# Antibody Fv variants against ThiS

The starting design is an antibody Fv modelled against the bacterial thiamine biosynthesis protein ThiS. All structures and changes in binding described here come from computation, not experiment.

Target: MDLFVNGVKETAEPCTIDQLVARKGLAPGALVVELNQQIIKQEQWSITPLKDGDRLELLSFVGGG

Starting design: VH: QVQLVQSGAEVKKPGSSVKVSCKASGGSIRYDAISWVRQAPGQGLEWMGWIIVIAGRTNYAQKFQGRVIITADESSNTAYMELNSLKSEDTAVYYCAKYDIKRISFGRRPSNYDSLIWGQGTMVTVSS VL: DIVLTQTPLSLPVSLGDQASISCRSSQSLLRSDGNNYLHWYLQKPGQSPKLLIYKASNRISGVPDRFSGSGSGTDFTLKISRVEAEDLGVYFCSQEAEDASQTFGAGTKLELK

Here is the predicted structure of the unmutated complex.
Amino acid sequence: MDLFVNGVKETAEPCTIDQLVARKGLAPGALVVELNQQIIKQEQWSITPLKDGDRLELLSFVGGG
Amino acid sequence: QVQLVQSGAEVKKPGSSVKVSCKASGGSIRYDAISWVRQAPGQGLEWMGWIIVIAGRTNYAQKFQGRVIITADESSNTAYMELNSLKSEDTAVYYCAKYDIKRISFGRRPSNYDSLIWGQGTMVTVSS
Amino acid sequence: DIVLTQTPLSLPVSLGDQASISCRSSQSLLRSDGNNYLHWYLQKPGQSPKLLIYKASNRISGVPDRFSGSGSGTDFTLKISRVEAEDLGVYFCSQEAEDASQTFGAGTKLELK
């Protein structure tokens, strides 16, 4: 499936938000996920599947990654 | 330039609550994280928690879990810290501090420590 | 929980002296990205804290180069090569966790003797 992550198209295997975050090596601590202009709370990441054409904004503060 | 202006000093009795405000000027707090740090007289700094404003997501220091509530109101551009069940040991200056939130650049969180600004502090005195 | 131990708690100096402040962590602050998440703050009397050094050795914009941070893992040092009057105050080290929570050292008061 094709996703847009921070405005950049990428091809991904079917996954949930938490799986995508883990695949990118991102600790969830101070991470914000916006899916299709809607904030998805961390407790919902594991139950939120991604689909073709989905747009994600991955945001954080401080700390390099 | 963005500034953080905090509410005025408060005197409280043990067992009561305090709610300190932190108003940002010069820009929306929507894409900000607001952190709260306190300092007892003559003592060091103690982190209490933060809020990511756009998400309403909070993280609290274990010591304050269950007593602290951090909120933000985008329409008034103001963050709040409420501390309940006050004790004399809660006498301190309470600071808010603000970081910008930015996109993660290809697997790396932003290193934007230069964005950090502090409020002037709010003295809260808890006495009988 | 991570504990930061600063030494000394009080450091009397004359202007122009070199000053050295130690911060020791109960756990390594080195992360997989190769950075140590240890920061240094200065609080002048009557003022809010001010960040000076982030990730052990990086100066914030506008901080003079007489301030330098060093160390890795559990042992960190802040040095001031030539103390000026505006450098007096209390220095705090802090650690930053992955969830952006923080722990502070007890502080080191840099004062004239």
């Amino acid at each position: 499936m094709d996703l847009f992550v921070n405005g950049v198209k990428e091809t991904a295997e079917p996954c949930t938000i938490d799986q995508l975050v883990a695949r990118k090596g991102l600790a969830p601590g101070a991470l914000v996920v916006e899916l299709n202009q809607q904030i998805i709370k961390q407790e919902q990441w594991s139950i939120t599947p991604l689909k073709d054409g989905d747009r994600l904004e991955l945001l954080s503060f401080v700390g390099g990654g | 330039q963005v500034q953080l202006v905090q509410s005025g000093a408060e005197v409280k009795k043990p067992g009561s609550s305090v709610k300190v405000s932190c108003k940002a000027s010069g820009g929306s707090i929507r894409y900000d994280a607001i952190s709260w740090v306190r300092q007892a007289p003559g003592q060091g700094l103690e982190w209490m928690g933060w809020i990511i404003v756009i998400a309403g997501r909070t993280n609290y220091a274990q010591k304050f879990q269950g007593r602290v509530i951090i909120t933000a109101d985008e329409s008034s551009n103001t963050a709040y810290m409420e501390l309940n069940s006050l004790k004399s040991e809660d006498t301190a200056v309470y600071y808010c501090a603000k970081y910008d939130i930015k996109r993660i650049s290809f697997g790396r969180r932003p290193s934007n420590y230069d964005s950090l600004i502090w409020g002037q502090g709010t003295m809260v005195t808890v006495s009988s | 929980d991570i504990v930061l131990t600063q030494t000394p708690l009080s450091l009397p100096v004359s202007l122009g002296d070199q000053a050295s402040i130690s911060c020791r962590s109960s756990q390594s602050l080195l992360r997989s990205d190769g950075n140590n998440y240890l920061h240094w703050y200065l609080q002048k009397p009557g003022q809010s804290p001010k960040l000076l050094i982030y990730k052990a050795s990086n100066r914030i914009s506008g901080v003079p180069d007489r301030f330098s941070g060093s160390g890795s893992g559990t042992d960190f040092t802040l040095k001031i090569s030539r103390v000026e009057a505006e450098d007096l105050g209390v220095y705090f080290c802090s650690q930053e966790a992955e969830d952006a929570s923080q722990t502070f050292g007890a502080g080191t008061k840099l004062e004239l003797k």

Numbering is sequential along each chain. Binder residues are labelled VH or VL, and unlabelled residues belong to ThiS.

CDR-H3 runs along the target's Leu58–Ser60 strand, pairing backbone to backbone, and reaches the glycine tail, Gly63–Gly65. Phe61 is surrounded by VH Ala33, VH Trp50, VH Ile52, VH Tyr99 and VL Ala100. Each variant is built on the best design so far, the incumbent, and compared with it.

## VH p.Arg108Trp and p.Arg109Ser

In CDR-H3, VH Arg108 has no steady target contact, while VH Arg109 rests on Gly64. Predicted binding is essentially unchanged, and the incumbent stays. Neither replacement holds the target, and VH Asn112 loses its hydrogen bond to Val62, so these contacts appear dispensable.

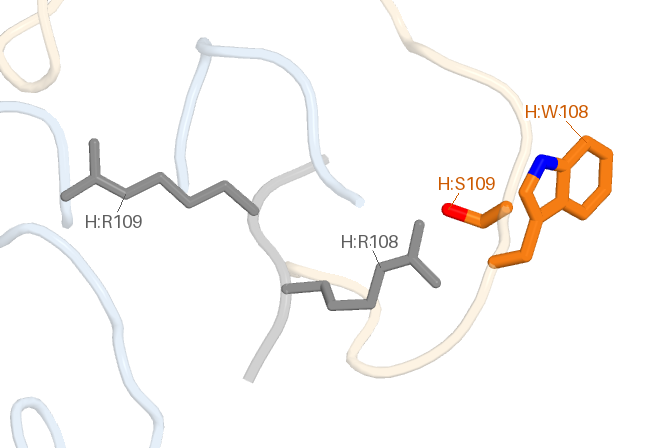
VH p.Arg108Trp and p.Arg109Ser, with the old binder overlaid on the new pose and no target residue near enough to draw; close-ups show old side chains gray, new ones orange and target residues blue. These views use one predicted model apiece and draw its polar contacts as dashes; the discussion ignores those that don't recur across predictions.

## VH p.Ile104Gly, p.Arg109Ile and p.Pro110Lys

VH Ile104 packs against Leu26, Leu58, Leu59 and Ser60, and its backbone bonds to Asn6 and Leu58. VH Arg109 and VH Pro110 lie by the tail. The variant is far inferior by the score and yields no reliable pose. Removing the isoleucine's hydrophobic anchor is a plausible cause, though three mutations arrive together.

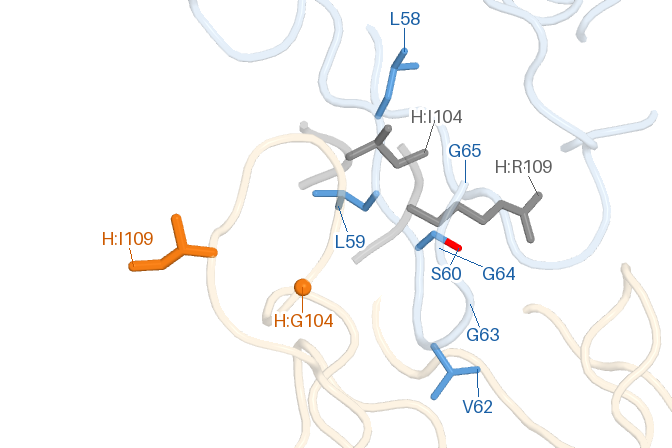
VH p.Ile104Gly and p.Arg109Ile overlaid on the earlier pose, near Leu58–Ser60 and Val62–Gly65.

## VH p.Ile52Val and p.Arg103Tyr

VH Ile52 in CDR-H2 contacts Ala30, Val32 and Phe61. VH Arg103 forms a salt bridge with Glu57, bonds to the Asn6 backbone and lies against Leu59. The pair is expected to reduce affinity. The pose is uncertain, but valine offers less packing surface and tyrosine lacks the charge, so either could contribute.

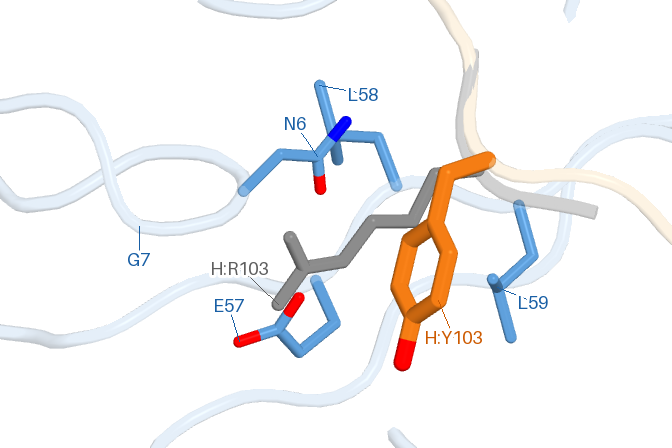
VH p.Arg103Tyr near Asn6, Glu57 and Leu59.

## VH p.Ile54Leu, VH p.Ile101Leu and VL p.Ile60Ala

VH Ile54 touches Ile39, VH Ile101 touches Leu59 and Ser60, and VL Ile60 in CDR-L2 has no steady contact. This set is predicted to stabilize the complex and becomes the incumbent. Both leucines keep the old contacts, and VH Leu101 also reaches Val32. Leucine's different branching may suit this hydrophobic patch, although no mutation is isolated.

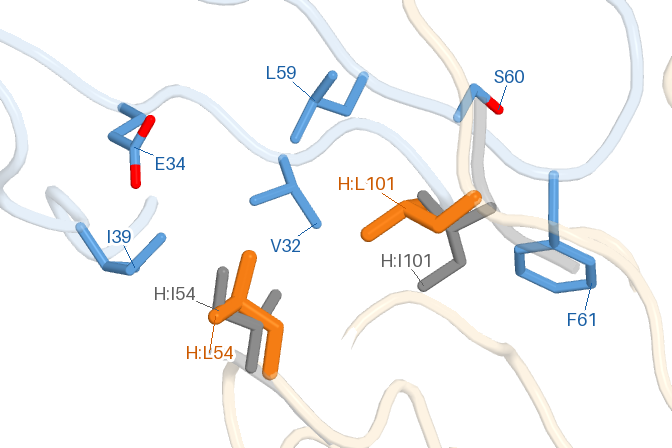
VH p.Ile54Leu and p.Ile101Leu near Val32, Ile39, Leu59 and Ser60.

## VH p.Tyr99Glu and p.Arg108Pro

VH Tyr99 lies against Phe61 and Val62, whereas VH Arg108 makes no lasting contact. Predicted binding is stronger, and both mutations are kept. VH Glu99 retains only Phe61, but VH Tyr113 gains Gly64 and VL Lys55 now bonds to the Gly63 backbone. A smaller side chain and a stiffer loop may together let the tail settle.

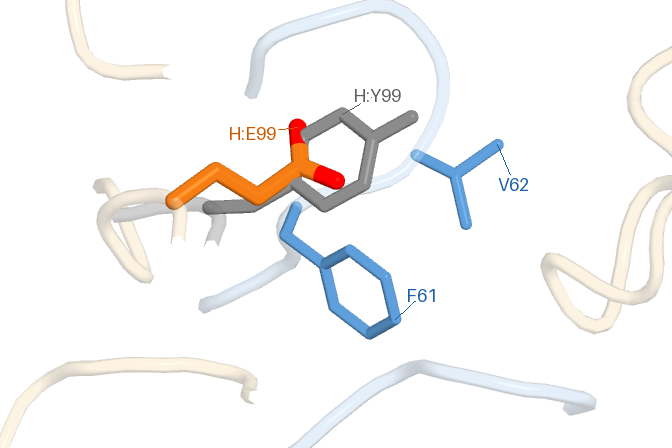
VH p.Tyr99Glu beside Phe61 and Val62.

## VH p.Arg103Leu, VH p.Tyr113Ser and VL p.Tyr37Trp

VH Arg103 pairs with Glu57, VH Tyr113 bonds to Gly63 and covers it and Gly64, and VL Tyr37 in CDR-L1 touches Gly63. The variant is expected to reduce affinity sharply. VH Leu103 still packs but forms no salt bridge, VH Ser113 loses contact, VL Trp37 meets Val62 instead, and VL Lys55 releases Gly63. Weakening both strand and tail contacts probably explains the drop.

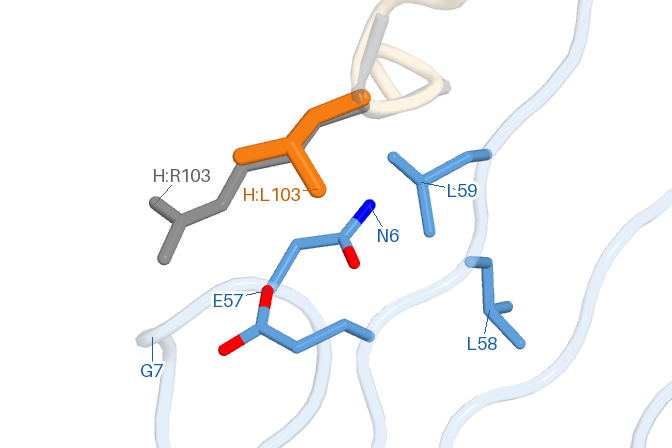
VH p.Arg103Leu near Asn6, Glu57 and Leu59.

## VH p.Asp100Glu and p.Ser111Phe

VH Asp100 grazes Ser60 and Phe61, and VH Ser111 grazes Gly63. By the score, the result is inferior. VH Glu100 remains marginal and VH Phe111 finds no steady partner. The tail gains contacts with VH Trp118 and VL Tyr41 but loses the VL Lys55 hydrogen bond, suggesting a less favorable placement.

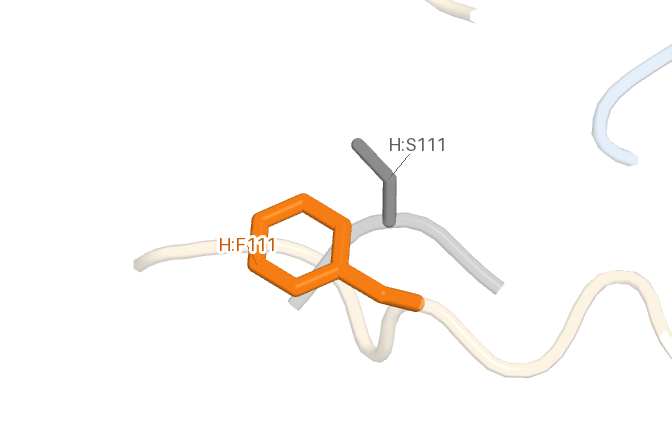
VH p.Ser111Phe, with the old binder overlaid on the new pose and no target residue near enough to draw.

## VH p.Arg109Ile

In this incumbent, VH Arg109 has no steady target contact. Its replacement is predicted to destabilize the complex. The isoleucine brushes Gly64 and Gly65, while VH Tyr113 loses Gly64 and VL Tyr37 trades Gly63 for Gly65. A branched hydrophobic residue may disturb the tail in a way the earlier serine does not.

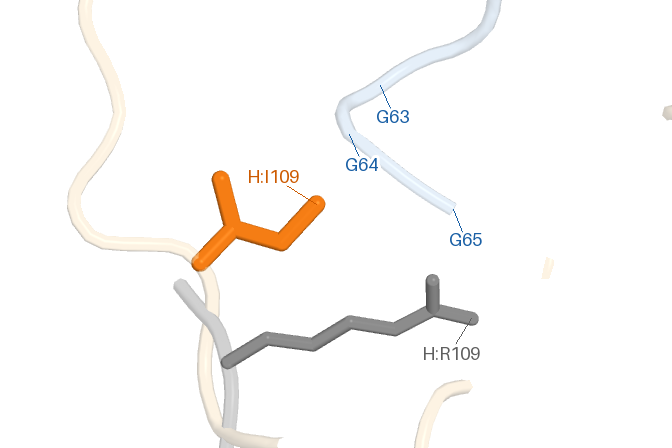
VH p.Arg109Ile beside Gly63–Gly65.

## VL p.Arg31His

VL Arg31 in CDR-L1 only just reaches Val62. With histidine, predicted binding is weaker. The new residue makes no steady contact, VL Glu96 loses a hydrogen bond to Gly63, and VH Tyr113 loses Gly64. The arginine may support the tail's surroundings indirectly.

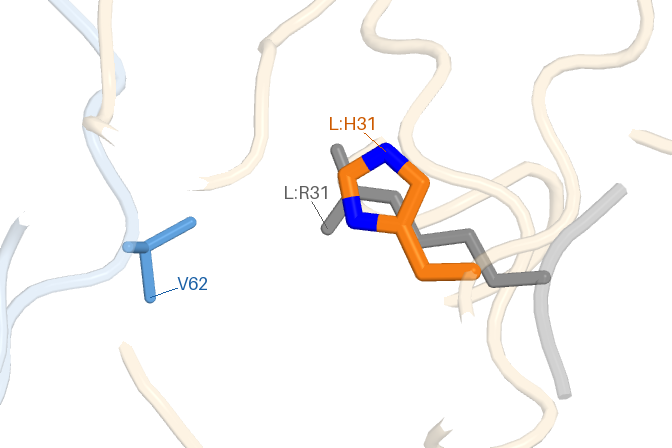
VL p.Arg31His near Val62.

## VH p.Arg109Gln and p.Asn112Ala

VH Arg109 holds nothing steadily, and VH Asn112 skims Gly64. The score barely distinguishes this variant from the incumbent, which stays. Neither new residue engages ThiS, and the VL Lys55 hydrogen bond disappears, so that bond alone seems not to be decisive.

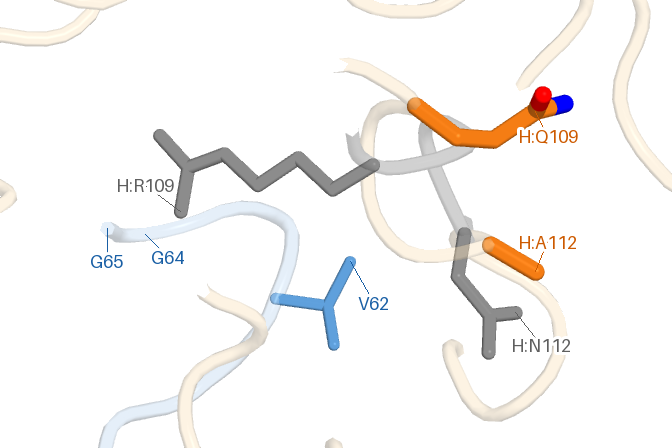
VH p.Arg109Gln and p.Asn112Ala near Val62, Gly64 and Gly65.

## VH p.Leu54Phe and VL p.Asp99Ser

VH Leu54 sits on Ile39, and VL Asp99 in CDR-L3 on Gly29. Predicted binding is much weaker. VH Phe54 adds Val32, VL Ser99 hardly reaches Gly29, and the pose shifts. VH Glu99 gains backbone hydrogen bonds to Val62 and Gly63, but VH Tyr113 and VL Tyr37 lose their tail packing. The bulky ring may displace the target, though the serine could share responsibility.

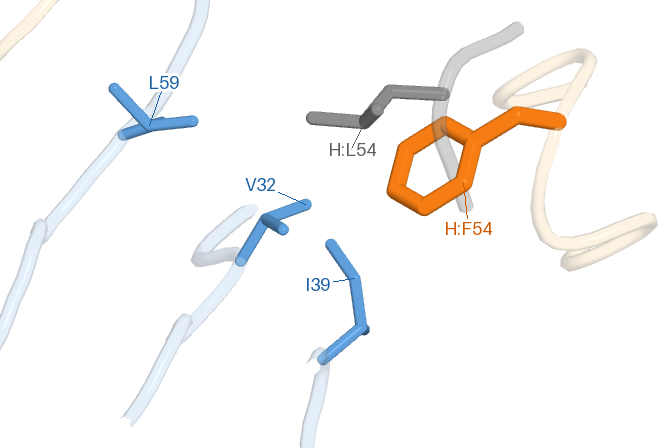
VH p.Leu54Phe near Val32, Ile39 and Leu59.

## VL p.Ala100Gly

The methyl group of VL Ala100 in CDR-L3 touches Phe61. Removing it is expected to enhance affinity, making this variant the incumbent. Glycine only brushes Ala30, Phe61 and Val62. The contacts do not explain the gain, though extra room or backbone freedom might.

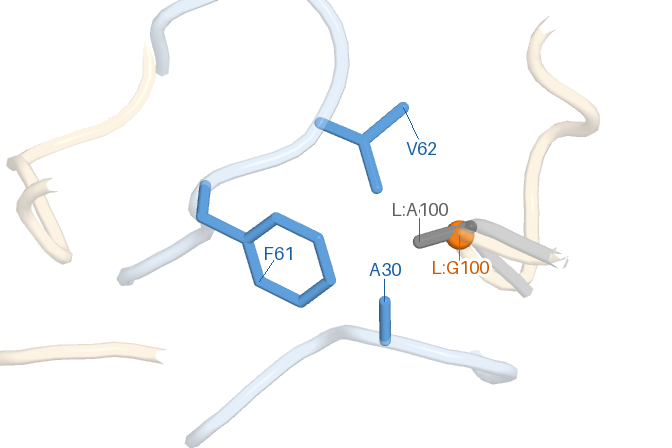
VL p.Ala100Gly near Ala30, Phe61 and Val62.

## VH p.Tyr113Phe

VH Tyr113 covers Gly63 and Gly64 and hydrogen-bonds to the Gly63 backbone. Expected affinity stays about level, so tyrosine is retained. Phenylalanine keeps the packing without the bond, suggesting that the flat ring against the glycines matters more than the hydroxyl.

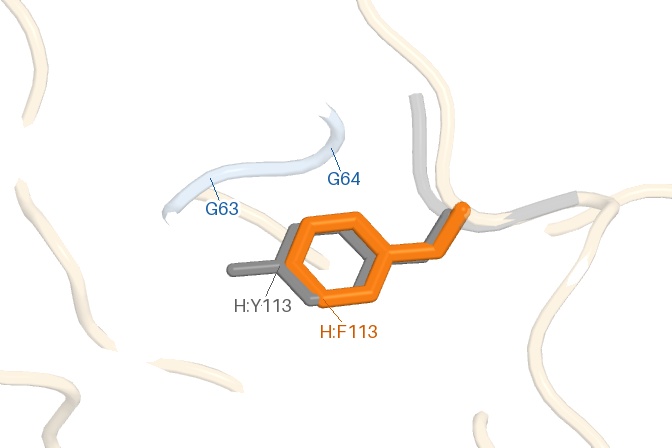
VH p.Tyr113Phe against Gly63 and Gly64.

## VH p.Ser111Gln, VH p.Tyr113Leu and VL p.Gly100Ala

VH Ser111 now touches Gly64 and bonds to the Gly65 backbone, VH Tyr113 covers the tail, and VL Gly100 skirts Phe61. The combination is inferior by the score. VH Gln111 loses contact, VH Leu113 meets Val62 instead, and VL Lys55 releases Gly63. A looser tail is a likely factor, but restoring VL Ala100 also undoes a predicted gain.

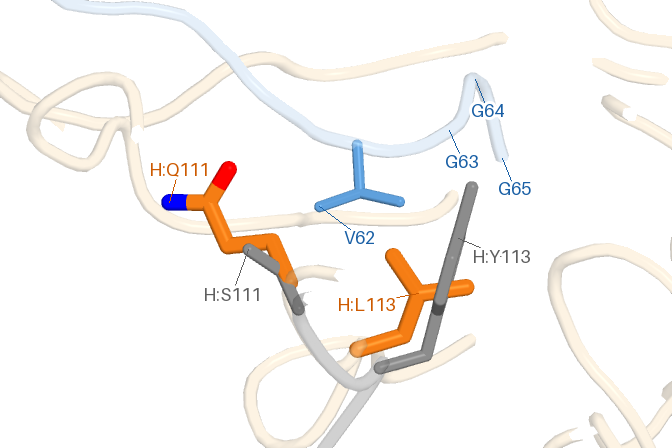
VH p.Ser111Gln and p.Tyr113Leu near Val62–Gly65.

## VH p.Asp32Tyr and p.Ser105Asn

VH Asp32 in CDR-H1 has no steady contact, and VH Ser105 lightly touches Gly65. The variant is superior by the score and takes over as incumbent. VH Asn105 forms a backbone-to-backbone hydrogen bond with Gly65, possibly securing the target's C-terminus. VH Tyr32 makes no steady contact, but an indirect contribution remains possible.

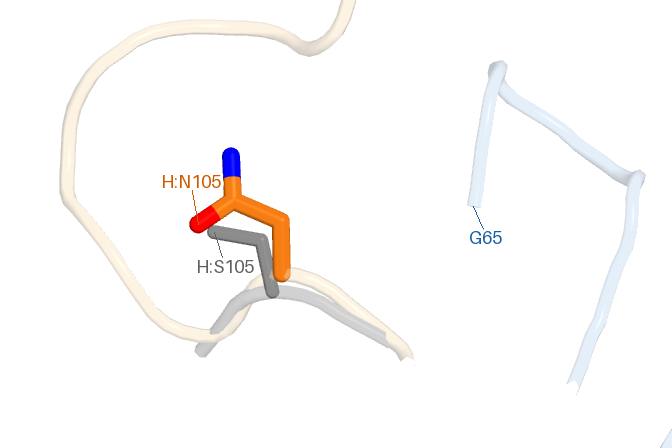
VH p.Ser105Asn beside Gly65.

## VH p.Trp50Leu and p.Ser111Ala

VH Trp50 in CDR-H2 spans Ala30 and Phe61, while VH Ser111 holds Gly64 and Gly65. These mutations are predicted to destabilize the complex. VH Leu50 keeps only Phe61, VH Ala111 loses the tail, and the VH Asn105 bond goes too. Both the smaller hydrophobic surface and the missing hydroxyl may count.

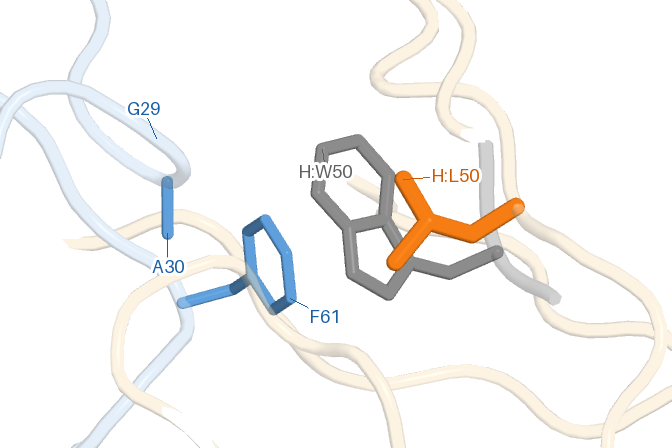
VH p.Trp50Leu near Gly29, Ala30 and Phe61.

## VH p.Trp50Pro

Here VH Trp50, which packs on Ala30 and Phe61, changes alone. Predicted binding is far weaker. Proline makes no steady contact, and VH Arg57 loses Gln42, VH Phe106 loses Leu26 and VH Ser111 loses Gly64. Proline probably both removes a wall around Phe61 and distorts the binder's backbone.

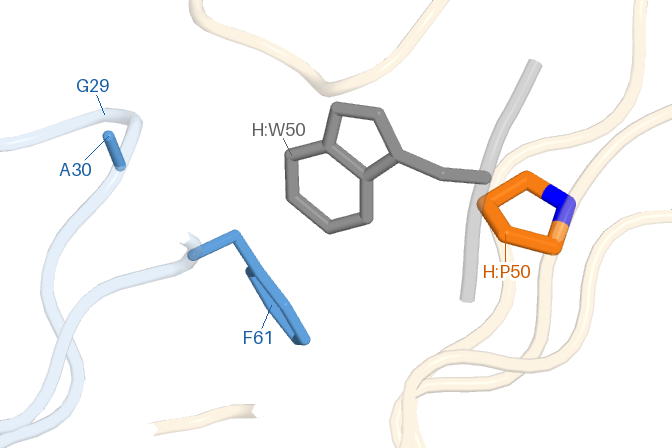
VH p.Trp50Pro near Gly29, Ala30 and Phe61.

## The final design and what ThiS favors

The overall best is the incumbent established by VH p.Asp32Tyr and p.Ser105Asn. It also carries VH p.Ile54Leu, p.Tyr99Glu, p.Ile101Leu and p.Arg108Pro, plus VL p.Ile60Ala and p.Ala100Gly. It is far superior to the start by the score, with a confidently modelled interface.

Final design: VH: QVQLVQSGAEVKKPGSSVKVSCKASGGSIRYYAISWVRQAPGQGLEWMGWIIVLAGRTNYAQKFQGRVIITADESSNTAYMELNSLKSEDTAVYYCAKEDLKRINFGPRPSNYDSLIWGQGTMVTVSS VL: DIVLTQTPLSLPVSLGDQASISCRSSQSLLRSDGNNYLHWYLQKPGQSPKLLIYKASNRASGVPDRFSGSGSGTDFTLKISRVEAEDLGVYFCSQEAEDGSQTFGAGTKLELK

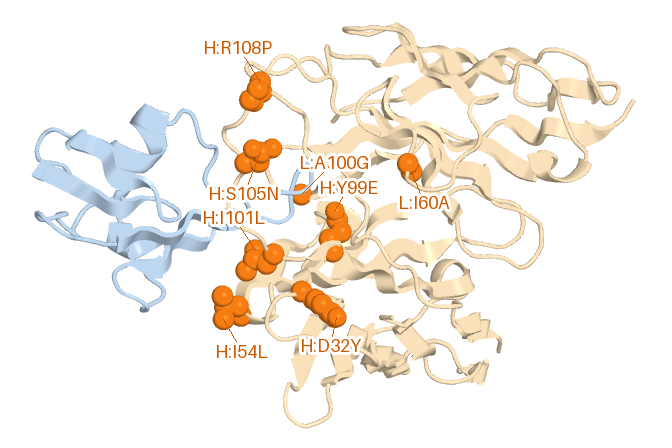
The final complex, with ThiS pale blue, the binder pale orange and side chains that differ from the start as orange spheres.

The predictions favor a CDR-H3 that pairs with the Leu58–Ser60 strand, with aliphatic side chains at VH 101 and VH 104 and a positive charge at VH 103 facing Glu57. Around Phe61 they favor tryptophan at VH 50, isoleucine at VH 52 and glycine at VL 100. Leucine at VH 54 suits Ile39, and VH Arg57, never varied, bonds to Gln42 and the backbone of Pro28, Gly29 and Leu31.

For the glycine tail, the predictions favor an aromatic ring at VH 113, serine at VH 111 and backbone hydrogen bonds, with VL Arg31 retained nearby. They disfavor shrinking the hydrophobic anchors, proline at VH 50, isoleucine at VH 109 and, less certainly, a bulky ring at VH 54. Many of these preferences rest on combined mutations and remain inferences.